# Designing a minibinder against an Actinomycetota ester cyclase

How can a small protein hold on to a surface that mixes exposed backbone, flexible glycines and many charged arginines? Backbone needs hydrogen-bond partners, arginines invite acidic side chains, and the nonpolar patches between them need a close fit. This is the problem posed by the site considered here, on an ester cyclase from Actinomycetota.

Target sequence: MNSVSERNKHKVRLFVEAVWNQGQLELVDELVAADYIGRVGCAHPGIRGPRGVRQFVASRRRTHPGLYIRIEDQIAEEDRVVTRWQATTSESAGRPPGAPPGAVRCCEGISIVRLIAGKQVDSHTQYSDLTSASAGRSPRSYPGTAGRVRGAQPLATHSPEE

The starting binder, of 90 residues: GEEVEVRANLTAWYNEEKGQVEIIAEFTYYDEDEGEWMLSIADLDITVPNVESEDLLDEVVEAFLADPEARDMLFEAYAEELGLEYVPPN

All structures and outcomes here are computed, so any shift in binding is a prediction and not a measurement. Each step changes the binder and compares the result with the best design so far.

## The first two strands and the acidic edge

Step 1. Binder Leu10, in the first strand, pairs its backbone with target Tyr142. What happens on changing Leu10 to Tyr?

Prediction: The modelled interaction stays about the same, and leucine remains. The tyrosine keeps the backbone bond, packs against target Gly144 and Thr145, and hydrogen-bonds to Thr145. Binder Leu65 loses its own contact with Thr145, so gains and losses may cancel.

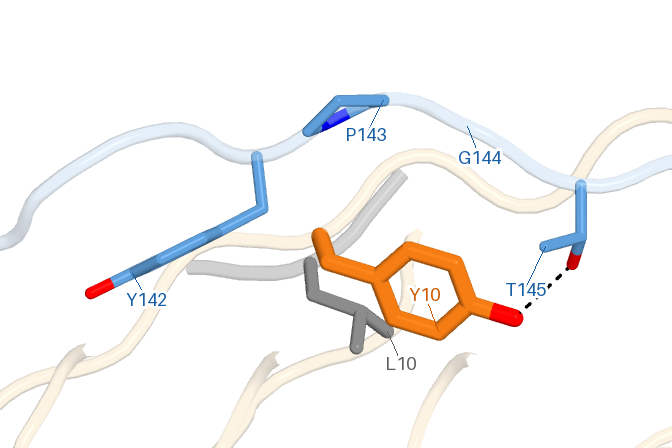
Leu10 to Tyr beside target Tyr142 through Thr145, with the old side chain gray, the new one orange and target residues blue. Here and below, any dashes link polar atoms that lie close in one sampled model; the description keeps to bonds found in a majority of the models.

Step 2. In the second strand, binder Tyr29 rests against target Leu155 and Ala156. How does Tyr29 to Glu compare?

Prediction: The change is predicted to be tolerated, with no clear advantage, and is not kept. Glutamate gives up that packing and only grazes target Val149, which suggests that this design depends little on the ring.

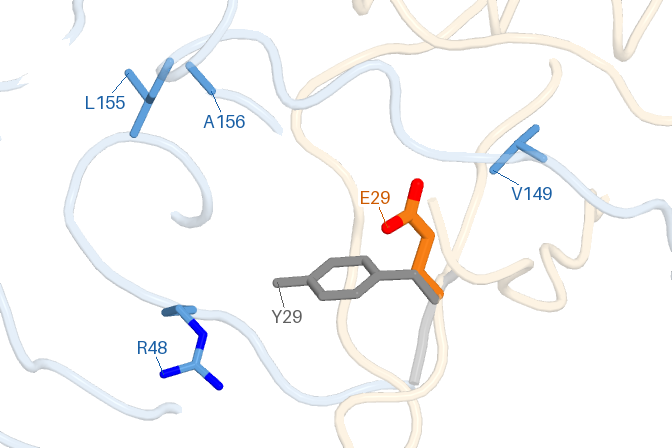
Tyr29 to Glu, with target Arg48, Val149, Leu155 and Ala156.

Step 3. Binder Ala12, in the first strand, bonds to the backbone of target Arg140 and packs against Tyr142. Binder Glu36, in the third, forms a salt bridge with target Arg39. What follows from Ala12 to Val together with Glu36 to Ile?

Prediction: A large predicted loss, with no reliable bound arrangement, so both changes are dropped. Valine may crowd the strand pairing, and isoleucine cannot form a salt bridge, but their effects cannot be separated.

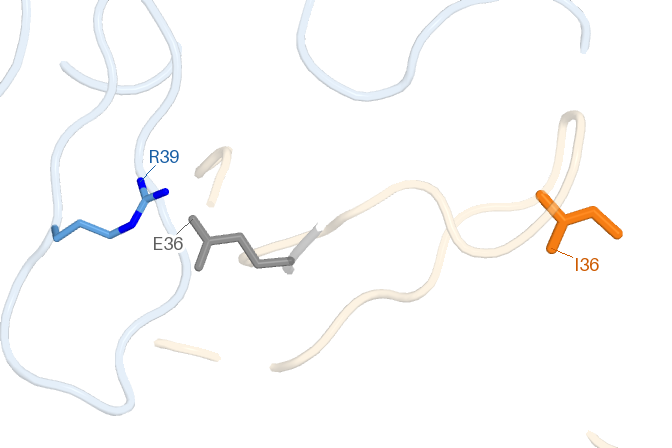
Glu36 to Ile near target Arg39, with the variant laid onto the earlier design's pose.

Step 4. Binder Ala8, in the first strand, makes a backbone hydrogen bond with target Thr145. What does Ala8 to Pro do?

Prediction: The modelled interaction gets stronger, and Pro8 is carried forward. The backbone bond moves to target Gly144, against which the ring also packs, and binder Asn9 gains a hydrogen bond to target Ser141. Proline lacks an amide hydrogen and often disrupts strands, but its carbonyl can still accept a bond. Here its rigidity may suit a bend in the target chain.

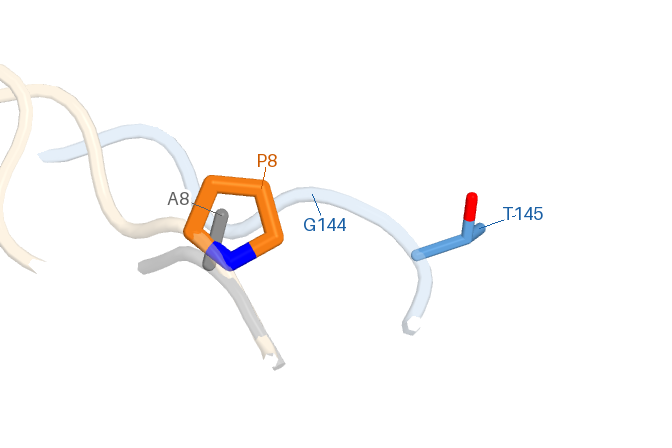
Ala8 to Pro, with target Gly144 and Thr145.

## The third strand and the first helix

Step 5. Binder Met38, in the third strand, lies across target Gly46, Ile47 and Arg48. How does Met38 to Leu fare?

Prediction: It underperforms in silico by a wide margin, and methionine stays. Leucine still touches Gly46 and Arg48 but misses Ile47. Although similarly hydrophobic, it is shorter and branched, so it probably covers this patch less well.

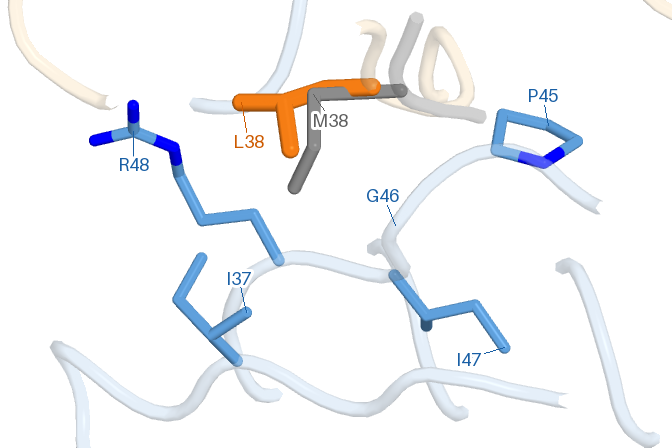
Met38 to Leu, with target Ile37 and Pro45 through Arg48.

Step 6. Binder Met38 again starts on target Gly46 through Arg48, while binder Leu57, in the first helix, only brushes target Arg140 and Tyr142. What comes of Met38 to Ala with Leu57 to Tyr?

Prediction: The pair is predicted to be severely damaging, gives no trustworthy complex, and is discarded. A need for reach at position 38 would fit both this and the leucine result, though Tyr57 could also be responsible.

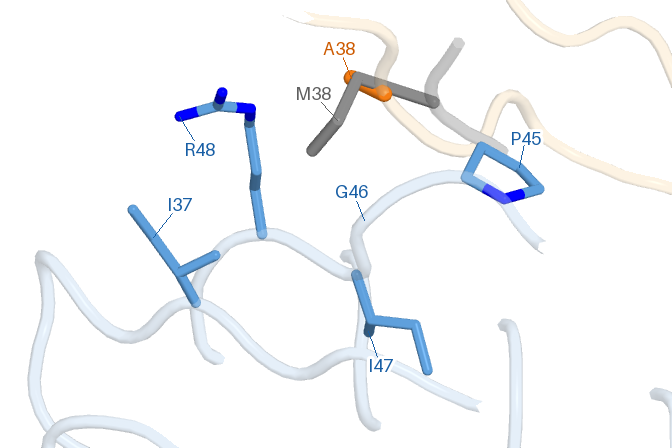
Met38 to Ala, with target Ile37 and Pro45 through Arg48.

Step 7. With binder Met38 still covering target Gly46, Ile47 and Arg48, what is the effect of Met38 to Trp?

Prediction: A predicted gain, and Trp38 joins the best design so far. Tryptophan keeps methionine's contacts and extends to target Ile37 and Arg39. Its broad, flat ring probably suits a surface formed by glycine, isoleucine and the nonpolar stems of arginines.

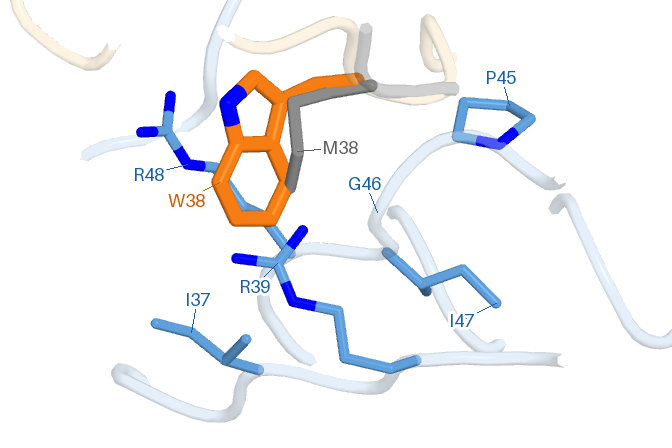
Met38 to Trp, with target Ile37, Arg39 and Pro45 through Arg48.

## Around target Leu155 and Arg48

Step 8. In the current design, binder Tyr29 hydrogen-bonds to target Arg48 as well as packing against Leu155 and Ala156. What does Tyr29 to Glu do in this setting?

Prediction: The modelled interaction gets weaker, so tyrosine stays. Despite its opposite charge, glutamate scarcely reaches Arg48, and the ring's packing is gone. The same change was neutral in step 2, perhaps because Tyr29 had no bond to Arg48 to lose. A residue's value can depend on the rest of the design.

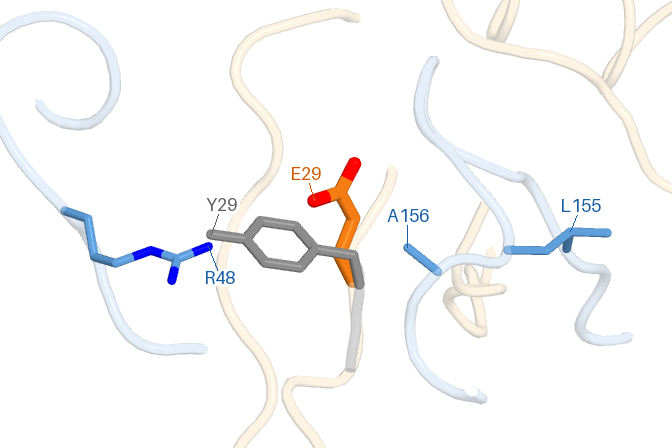
Tyr29 to Glu, with target Arg48, Leu155 and Ala156.

Step 9. Binder Leu84, in a loop near the end of the chain, nestles against target Val149, Arg150, Gly151 and Leu155. How does Leu84 to Ala compare?

Prediction: Alanine underperforms in silico and is set aside. It touches only target Ala152, and its methyl group is probably too small to fill the space that leucine occupied.

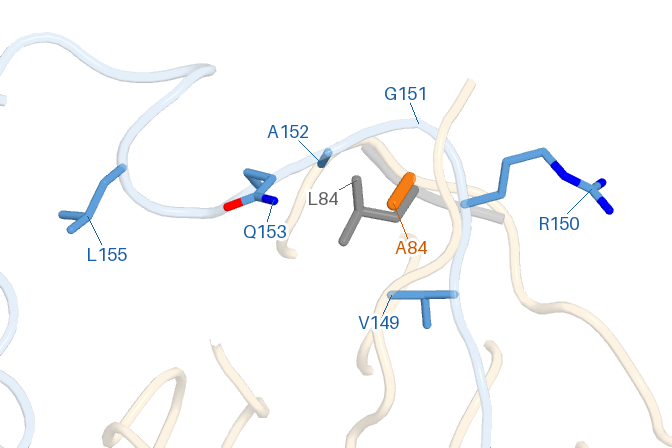
Leu84 to Ala, with target Val149 through Gln153 and Leu155.

Step 10. Binder Thr28, in the second strand, contacts target Pro45, and binder Ile41, in a loop, contacts target Arg51. What happens with Thr28 to Ser and Ile41 to Tyr together?

Prediction: The combination is predicted to be advantageous, and both changes are kept. Serine preserves the Pro45 contact, while tyrosine spans target Arg51, Gly52 and Leu155. That wider coverage is a plausible explanation, but neither change is tested alone, so the credit belongs to the pair.

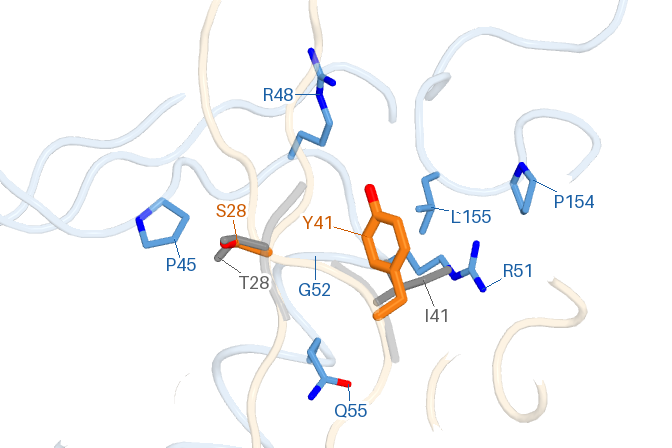
Ile41 to Tyr and Thr28 to Ser, with nearby target residues including Pro45, Arg51, Gly52 and Leu155.

Step 11. Binder Asp31, in the second strand, forms a salt bridge with target Arg48. What is the result of Asp31 to Gln?

Prediction: The predicted loss is large, no dependable binding mode emerges, and aspartate is retained. Glutamine can hydrogen-bond, but it is longer and uncharged. A short, acidic partner for Arg48 therefore seems important here.

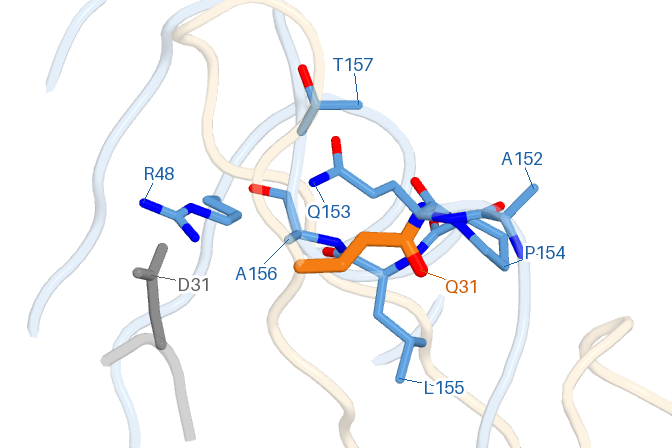
Asp31 to Gln near target Arg48 and Ala152 through Thr157, with the variant laid onto the earlier design's pose.

## Along the target stretch from Arg140 to Arg150

Step 12. Binder Leu10 still meets target Tyr142 through a backbone hydrogen bond. How does Leu10 to Trp fare?

Prediction: The modelled interaction weakens, and leucine is kept. Tryptophan preserves the bond and adds packing on Tyr142, while binder Leu84 slips off target Arg150. These contacts do not clearly explain the loss, but neither aromatic residue tried here brings a predicted benefit.

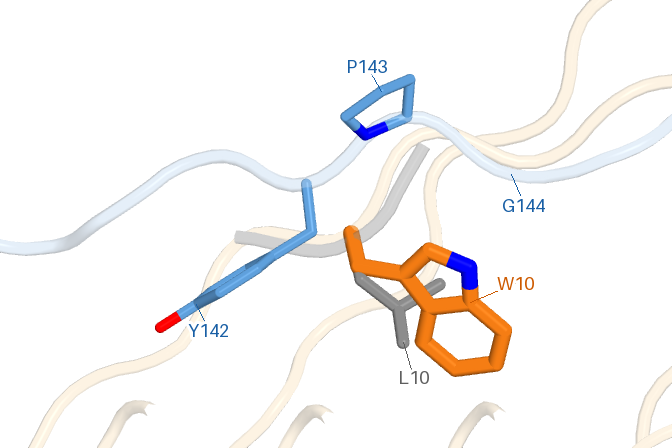
Leu10 to Trp, with target Tyr142, Pro143 and Gly144.

Step 13. Binder Glu3, early in the first strand, forms salt bridges with target Arg148 and Arg150. What follows from Glu3 to Val?

Prediction: The two designs perform about equally in silico, so Glu3 stays. Valine packs against both arginines, which may make up for the missing charge. Salt bridges exposed to water often contribute little overall.

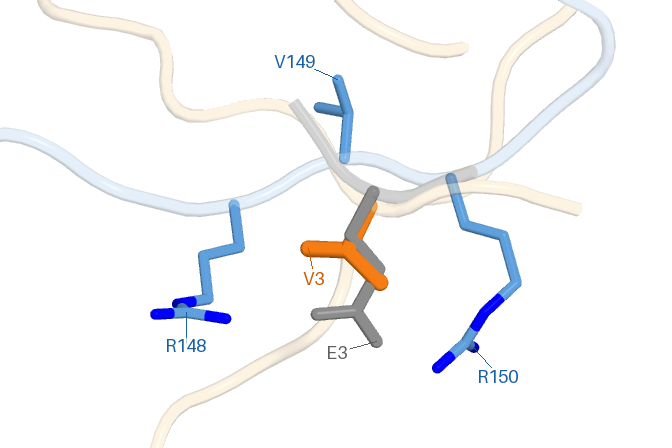
Glu3 to Val, with target Arg148, Val149 and Arg150.

Step 14. Binder Asp58, in the first helix, makes a salt bridge with target Arg140 and hydrogen-bonds to Tyr142. What does Asp58 to Pro do?

Prediction: It is predicted to be tolerated, without a gain, and is not adopted. Proline makes only glancing contact with those residues. The aspartate's bonds appear dispensable, perhaps because the first strand already holds this stretch.

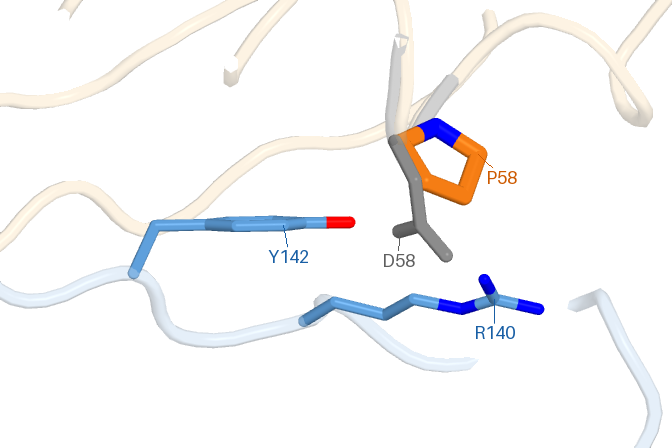
Asp58 to Pro, with target Arg140 and Tyr142.

Step 15. Binder Glu62, further along that helix, lightly touches target Tyr142. What happens when Glu62 to Lys reverses its charge?

Prediction: The modelled interaction is essentially unchanged, and glutamate remains. Lysine finds no lasting target contact, so this position probably lies too far out for its charge to matter much.

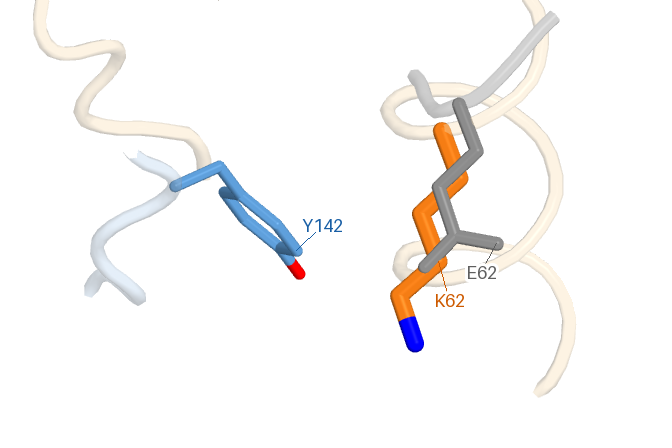
Glu62 to Lys, with target Tyr142.

## What this target wants from a binder

The best design comes from step 10 and combines Ala8 to Pro, Thr28 to Ser, Met38 to Trp and Ile41 to Tyr. It far outperforms the starting binder in silico, and its interface is predicted with confidence.

Final sequence: GEEVEVRPNLTAWYNEEKGQVEIIAEFSYYDEDEGEWWLSYADLDITVPNVESEDLLDEVVEAFLADPEARDMLFEAYAEELGLEYVPPN

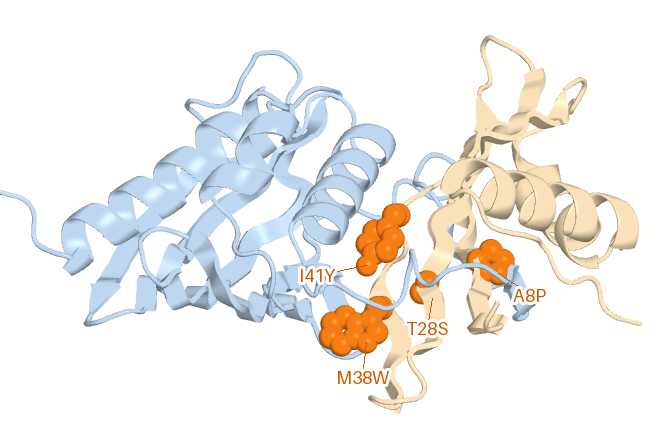
The whole final complex, with the target pale blue, the binder pale orange and side chains that differ from the start as orange spheres.

The predictions favor a binder whose first strand pairs with the target backbone from Arg140 to Val149, with proline at position 8 against target Gly144. On the third strand, they favor a broad aromatic side chain at position 38, covering target Ile37, Arg39 and Gly46 through Arg48. Target Arg48 is best served by keeping the acidic Asp31 and the hydrogen-bonding Tyr29. Around target Leu155, the models prefer substantial packing from Tyr29, Leu84 and Tyr41, the last supported only in combination with Ser28.

The predictions argue against shortening binder positions 38 or 84, neutralizing Asp31, placing tryptophan at 10, or combining Val12 with Ile36. The charges at binder positions 3, 58 and 62 appear negotiable when changed singly. Even on this arginine-rich site, only some salt bridges seem to matter, and the predicted gains accompany a closer fit of shape.